# Minibinder mutations against a Selenomonas DUF4406 protein

The target is a DUF4406 domain-containing protein from Selenomonas.

Target sequence: MKRYYISHPFTGNEEANLADAERIRAELKASYPNICFMNPLGMFGDGGTTDYCTALADAMELLSCCEAIILCPGWERSIGCRAEKAYAIHKGIKITYLNEFNAETAKEKNDECGADKR

Starting binder: DKEEREALIDLAKAFQAAVKYLAKIYPSPPVKELLKKIKEFLKAAEDSDESFDELFEKIKKAVEKFAKELKKKTSAEKRLLSLFERLFHFV

All structures and binding effects described here are computed, and none has been measured.

## 1. Glu69→Ser

Glu69→Ser appears to have no effect on predicted binding. Position 69 lies in the binder's helix 3, where neither side chain makes steady contact with the target, which probably explains the indifference. The starting binder remains the template, meaning the best design so far, on which each step builds.

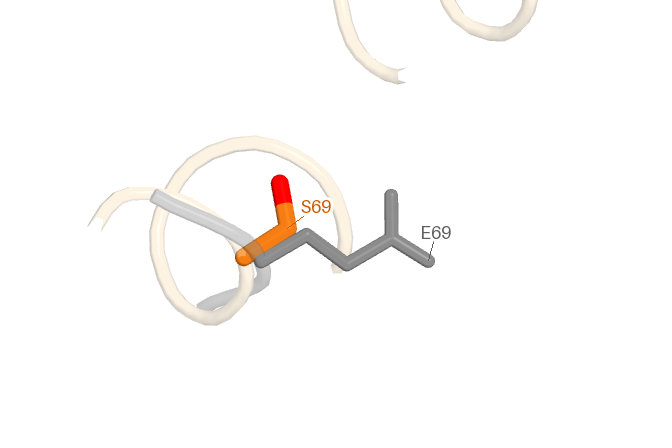
Glu69→Ser with the old binder laid onto the new pose, the old side chain gray and the new one orange; target residues are blue in close-ups, but none is near enough here. Dashes in these pictures mark polar contacts in a single prediction; some don't hold up in repeat predictions, and the text doesn't count them.

## 2. Arg79→Gly

Relative to the template, Arg79→Gly makes the predicted interaction stronger. The arginine, in helix 4, forms a salt bridge with target Asp51 and a hydrogen bond to Thr54, while glycine only grazes this patch. Its neighbors engage instead: binder Ser75 hydrogen-bonds to target Asp51, Ala76 rests against the same residue, and binder Tyr21 reaches target Cys53.

Removing the long side chain may let the helix seat better, even though binder Glu6 also loses its salt bridge to target Arg82. Gly79 joins the template.

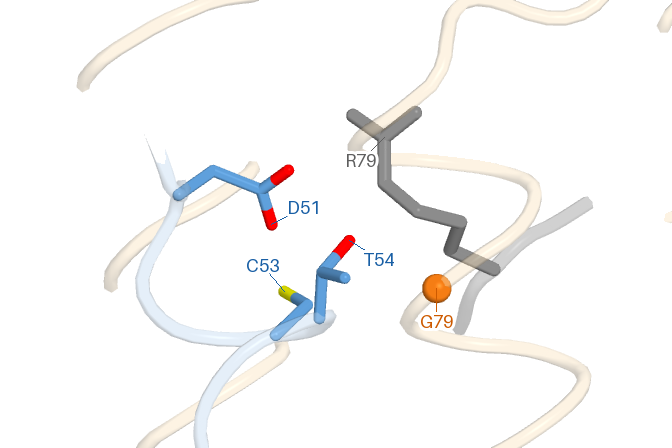
Arg79→Gly beside target Asp51, Cys53 and Thr54.

## 3. Asp10→Asn

The Asp10→Asn variant shows reduced binding in the prediction. Both side chains lie against target Arg82 from helix 1, but the aspartate's salt bridge becomes a neutral hydrogen bond. Since the two are almost the same shape, the lost negative charge is the likely cause. Asp10 stays.

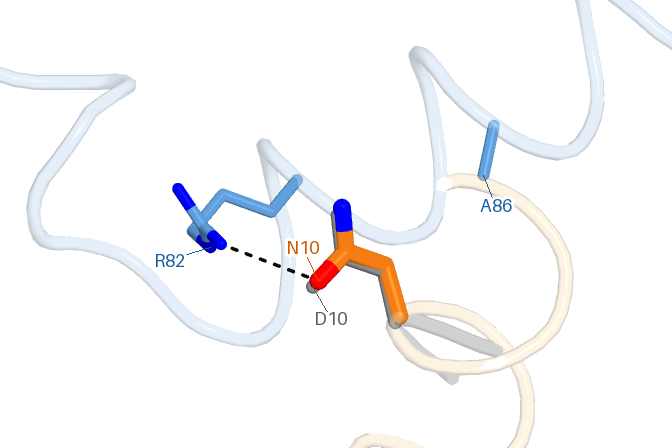
Asp10→Asn with target Arg82 and Ala86.

## 4. His89→Ser

According to the prediction, His89→Ser makes the binder no better or worse at holding the target. The histidine, in the binder's C-terminal loop, leans on target Tyr87, whereas serine just brushes Tyr87 and Lys91. The ring's contact seems to be worth little, and the template is unchanged.

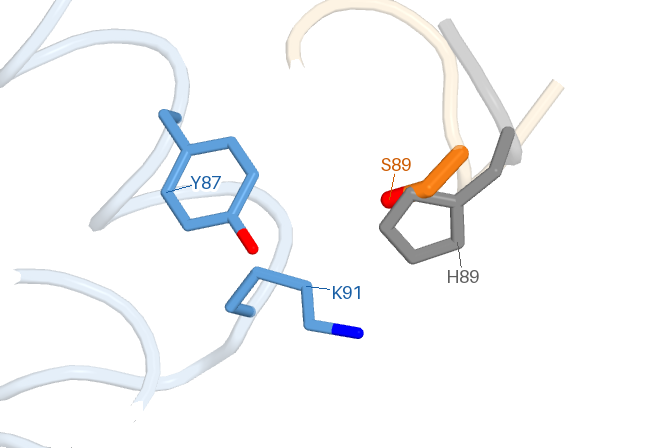
His89→Ser near target Tyr87 and Lys91.

## 5. Glu4→Pro, Ala17→Asn and Ala18→Arg

With Glu4→Pro, Ala17→Asn and Ala18→Arg included, the binder is expected to underperform the template. All three lie in helix 1. Position 4 has no steady contact either way, and position 17 still only skims target Tyr52 and Ile79. Arg18 keeps the alanine's contact with target Tyr52, adds a hydrogen bond to it, and reaches Cys53 and Leu56.

Meanwhile, binder Tyr21 and Ala76 stop packing against target Asp51. The bulky arginine may disturb this patch, but the three effects cannot be separated. None is kept.

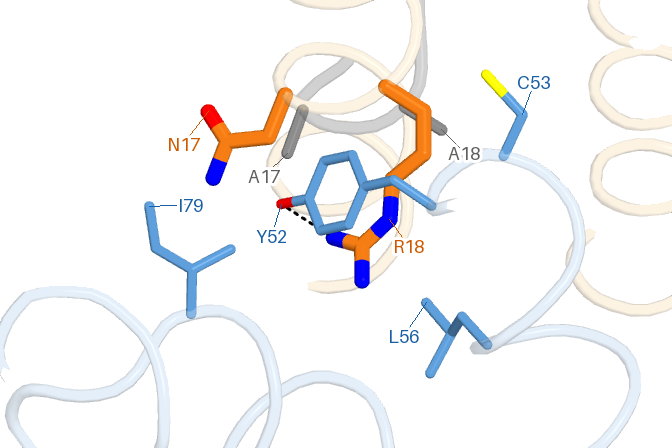
Ala18→Arg and Ala17→Asn with target Tyr52, Cys53, Leu56 and Ile79.

## 6. Phe90→Ile

Against the target, Phe90→Ile makes for a worse binder in the model. The phenylalanine in the C-terminal loop packs against target His90, while isoleucine finds no steady partner. On this template, the shorter side chain apparently fails to make up for the ring's contact. Phe90 stays.

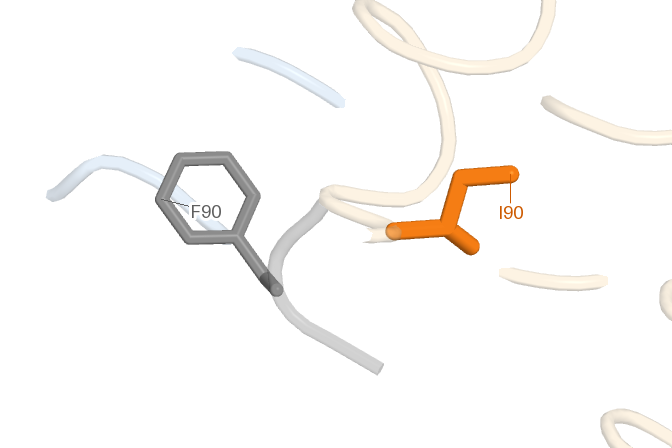
Phe90→Ile with the old binder laid onto the new pose and no target residue near enough to draw.

## 7. Ser82→Arg

Ser82→Arg appears to improve predicted binding. The serine in helix 4 hardly reaches target Ala57. Arginine lays its long stem against that alanine and forms a salt bridge with target Asp58. The gain plausibly comes from pairing with this acidic residue while also covering a small nonpolar surface. The mutation is carried forward.

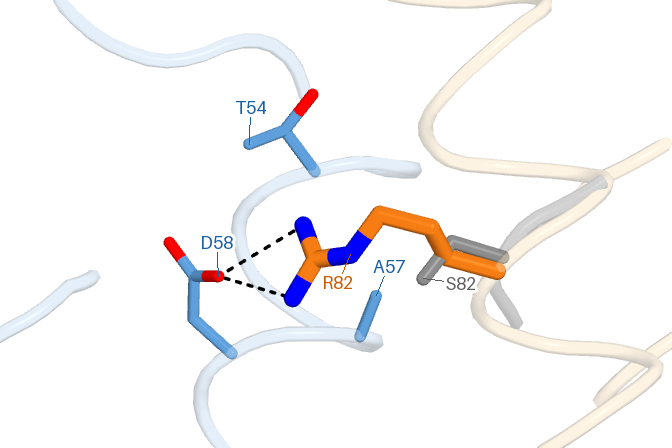
Ser82→Arg with target Thr54, Ala57 and Asp58.

## 8. Ala17→Lys, Leu22→Ala and His89→Ser

Relative to the template, Ala17→Lys, Leu22→Ala and His89→Ser together make the predicted interaction much weaker. Lys17 turns the alanine's marginal contacts with target Tyr52 and Ile79 into packing and hydrogen-bonds to Thr11. Ser89 bonds to target Lys91, where the histidine has no steady partner on this template. Ala22 loses the leucine's faint contact with target Cys53.

Nearby, binder Tyr21 leaves target Cys53, and binder Ser75 loses its hydrogen bonds to target Asp51 and Thr54. These losses may outweigh the additions, though this step cannot single out one mutation. The set is dropped.

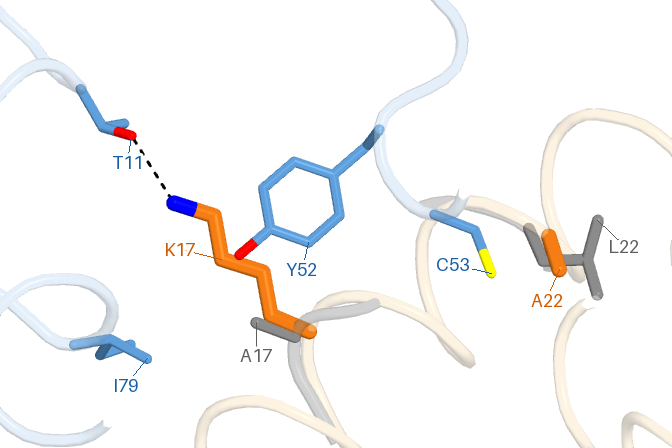
Ala17→Lys and Leu22→Ala with target Thr11, Tyr52, Cys53 and Ile79.

## 9. Glu4→Ile, Ala14→Ile and Leu80→Ile

The variant with Glu4→Ile, Ala14→Ile and Leu80→Ile shows greatly reduced binding in the prediction, and its placement on the target is too uncertain to read contacts from. In the template, binder Glu4 grazes target His90, binder Ala14 sits lightly against target Leu56, Ile79 and Ala83, and binder Leu80 packs against target Cys53. A branched side chain might crowd position 14 or fit poorly at 80, but neither idea is tested alone. The template is retained.

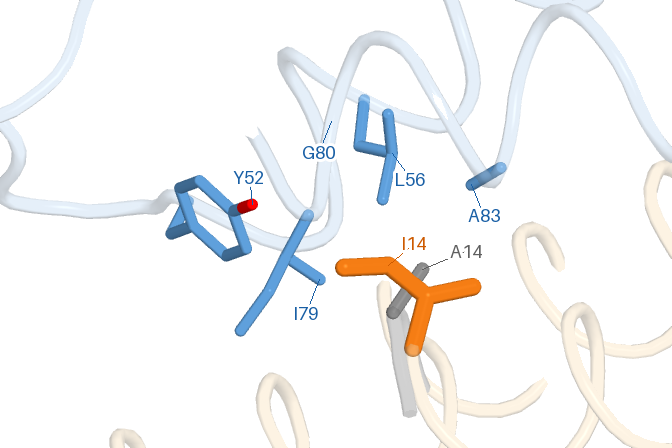
Ala14→Ile with target Tyr52, Leu56, Ile79, Gly80 and Ala83.

## 10. Leu22→Ala

According to the prediction, Leu22→Ala makes the binder far worse at holding the target. This helix 1 leucine has only a glancing contact with target Cys53, and alanine has no steady one. Yet the effect extends to helix 4, where Ser75 loses its backbone hydrogen bond to target Thr54 and Ala76 comes off target Asp51.

Leu22 may therefore brace the binder's own helices against this patch. Its loss could be enough to account for step 8, and the leucine stays.

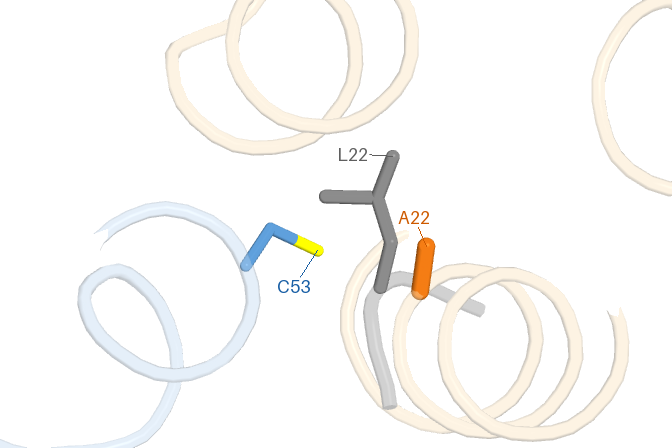
Leu22→Ala next to target Cys53.

## 11. Tyr21→Phe

As long as Tyr21→Phe is the only change, the binder is expected to track the template closely. Either ring extends from helix 1 to cover target Asp51, Tyr52 and Cys53, so the hydroxyl seems dispensable. The template keeps Tyr21.

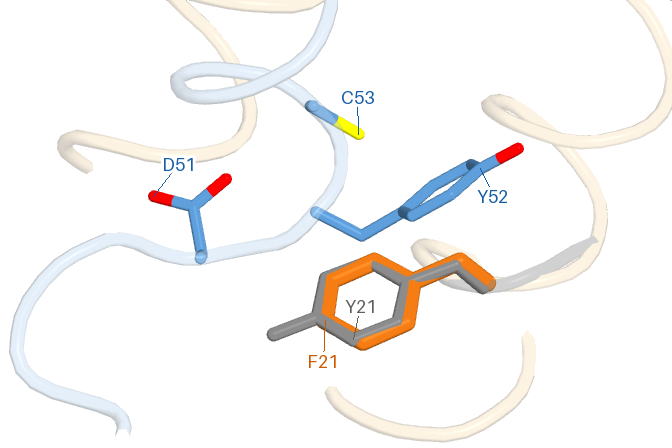
Tyr21→Phe against target Asp51, Tyr52 and Cys53.

## 12. Tyr21→Lys

Against the target, Tyr21→Lys makes for a much worse binder in the model. Lysine keeps the contact with target Tyr52 but gives up Asp51 and Cys53, forming no salt bridge despite its charge. Binder Ser75 and Ala76 also lose their hold on the Asp51–Thr54 stretch of the target. Together with step 11, this suggests that the patch needs a broad aromatic ring, which a flexible chain cannot replace. Tyr21 stays.

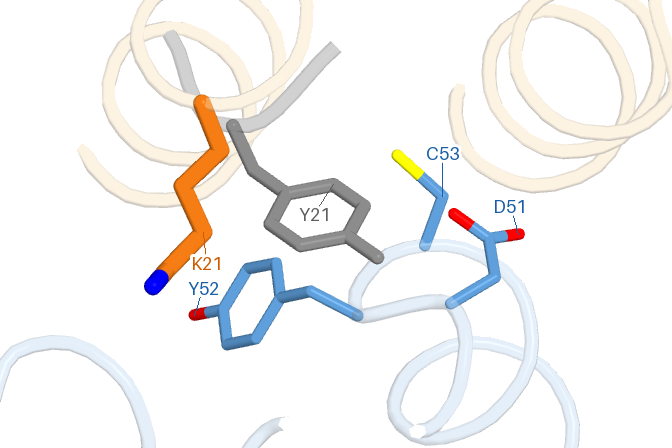
Tyr21→Lys with target Asp51, Tyr52 and Cys53.

## 13. Ala7→Asp, His89→Ser and Phe90→Ile

Together, Ala7→Asp, His89→Ser and Phe90→Ile appear to improve predicted binding. Asp7 in helix 1 keeps the alanine's contact with target Ala86 and adds packing and a hydrogen bond with target His90, which binder Glu4 now also rests against. In the loop, Ser89 gains a hydrogen bond to target Lys91, and Ile90 meets both His90 and Lys91, where phenylalanine meets only the histidine.

On an earlier template, Ser89 alone is neutral and Ile90 alone is unfavorable. Asp7 may supply the gain, or the three may cooperate, but Asp7 is not tested alone. All three enter the template.

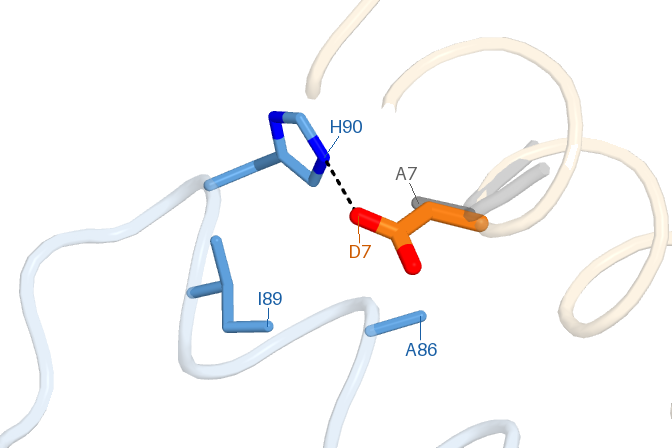
Ala7→Asp with target Ala86, Ile89 and His90.

## 14. Ala17→Lys

Relative to the template, Ala17→Lys makes the predicted interaction neither stronger nor weaker. Alanine merely brushes target Tyr52, while lysine lies against Thr11, Tyr52 and Ile79 and hydrogen-bonds to Thr11. The extra contacts bring no evident benefit, perhaps because ordering a flexible side chain has a cost. The result also points away from Lys17 as the cause in step 8. Ala17 stays.

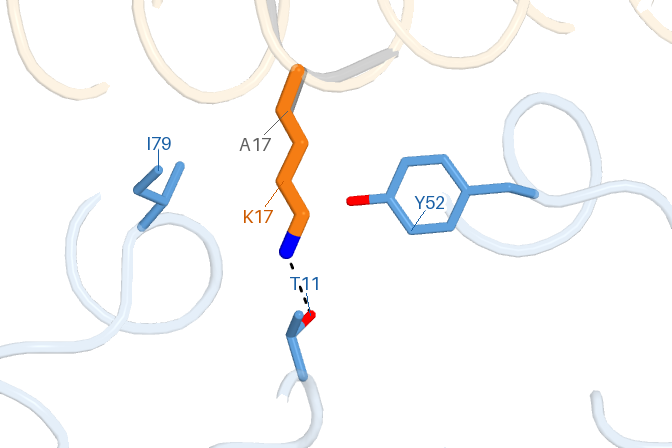
Ala17→Lys with target Thr11, Tyr52 and Ile79.

## 15. Lys13→Glu

The Lys13→Glu variant shows essentially unchanged binding in the prediction. The helix 1 lysine skims target Ile79, and glutamate instead forms a salt bridge with target Arg82. That arginine already pairs with binder Asp10, so another acid may have little to add. The mutation is not kept.

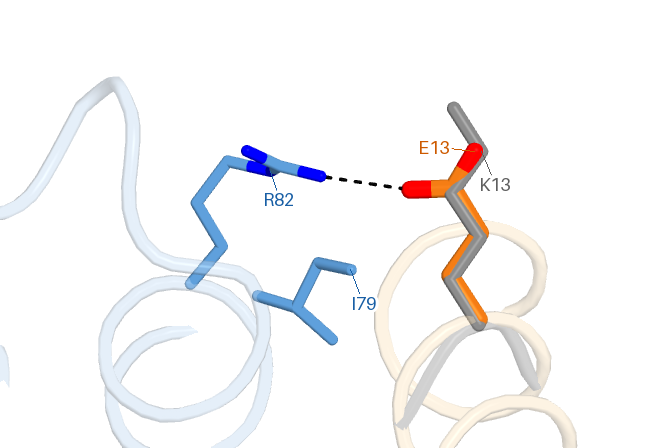
Lys13→Glu near target Ile79 and Arg82.

## 16. Leu83→Ala

According to the prediction, Leu83→Ala leaves the binder no better or worse at holding the target. Alanine still meets target Leu56 and Ala57 from helix 4, as leucine does, and binder Ala18 gains contact with target Tyr52. The helices may lie close enough here for a methyl group to suffice. The template keeps Leu83.

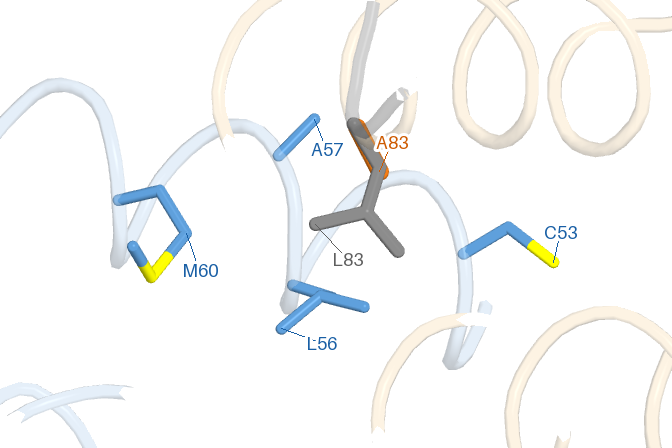
Leu83→Ala facing target Cys53, Leu56, Ala57 and Met60.

## 17. Ala76→Thr

With Ala76→Thr included, the binder is expected to perform much like the template. Threonine keeps the alanine's packing against target Asp51, adds a hydrogen bond to it, and reaches Cys53. However, its helix 4 neighbor Ser75 loses its bonds to target Asp51 and Thr54. This looks like an even trade, and Ala76 stays.

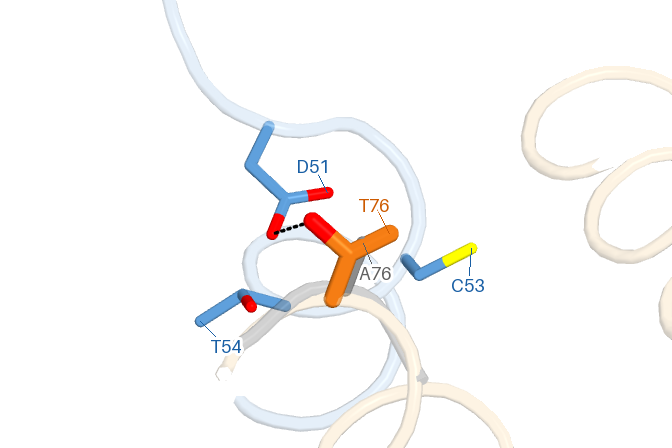
Ala76→Thr with target Asp51, Cys53 and Thr54.

## 18. Leu11→Ile

Against the target, Leu11→Ile makes for a practically unchanged binder in the model. Both side chains nestle against target Ala83, Ala86 and Tyr87 from helix 1, while the binder's C-terminal loop reshuffles some contacts. This nonpolar patch seems to accept either branching pattern. Leu11 is retained.

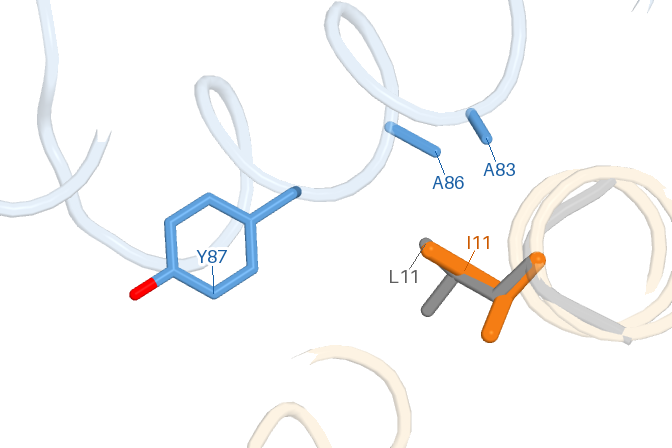
Leu11→Ile against target Ala83, Ala86 and Tyr87.

## 19. Asp7→Phe

Asp7→Phe appears to impair predicted binding. Phenylalanine still covers target Ala86 and His90 and also reaches Ile89, but it cannot keep the aspartate's hydrogen bond to the histidine. Binder Glu4 loses its contact with that histidine too. A compact polar partner seems to suit target His90 better than added nonpolar bulk, so Asp7 stays.

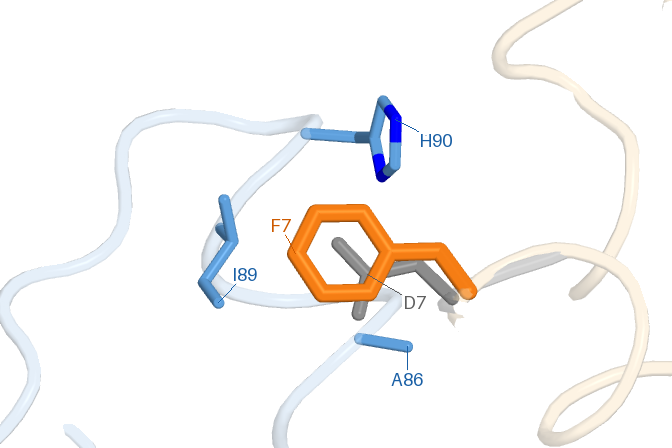
Asp7→Phe with target Ala86, Ile89 and His90.

## The final design

The best design is the one from step 13, carrying Ala7→Asp, Arg79→Gly, Ser82→Arg, His89→Ser and Phe90→Ile. It is predicted to bind far better than the starting binder, and its interface is modelled with confidence.

Final binder: DKEEREDLIDLAKAFQAAVKYLAKIYPSPPVKELLKKIKEFLKAAEDSDESFDELFEKIKKAVEKFAKELKKKTSAEKGLLRLFERLFSIV

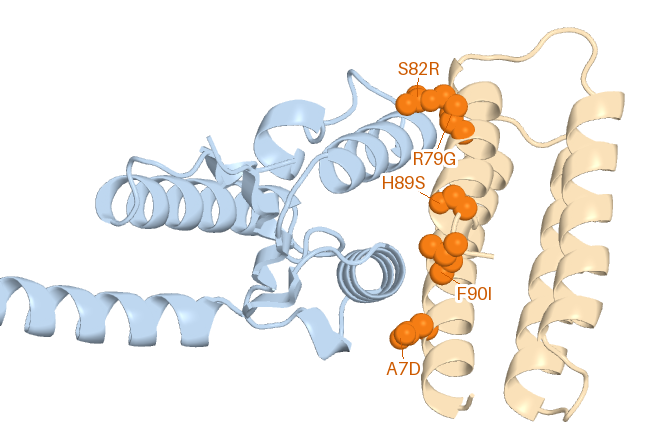
The final complex, with the target pale blue, the binder pale orange and side chains that differ from the start shown as orange spheres.

## What this target wants

Around target Asp51–Thr54, the predictions favor an aromatic ring at binder position 21, leucine at 22, and glycine over arginine at 79. Binder Ser75, Ala76 and Leu80 complete this patch.

They also favor matched charges: binder Asp10 against target Arg82, and binder Arg82 against target Asp58. Binder Arg86 pairs with target Glu61, though it is never varied. Nonpolar contact comes from leucine or isoleucine at binder position 11, leucine or alanine at 83, and the untested Leu87 against target Met60. At target His90 and Lys91, the favored arrangement is binder Asp7, Ser89 and Ile90 as a set.

The predictions argue against lysine at binder position 21, alanine at 22, asparagine at 10, phenylalanine at 7, and isoleucine at 90 without its accompanying mutations. The combinations in steps 5 and 9 are also disfavored, although no single mutation in them can be blamed. New polar contacts from positions 13, 17 and 76 bring no predicted gain.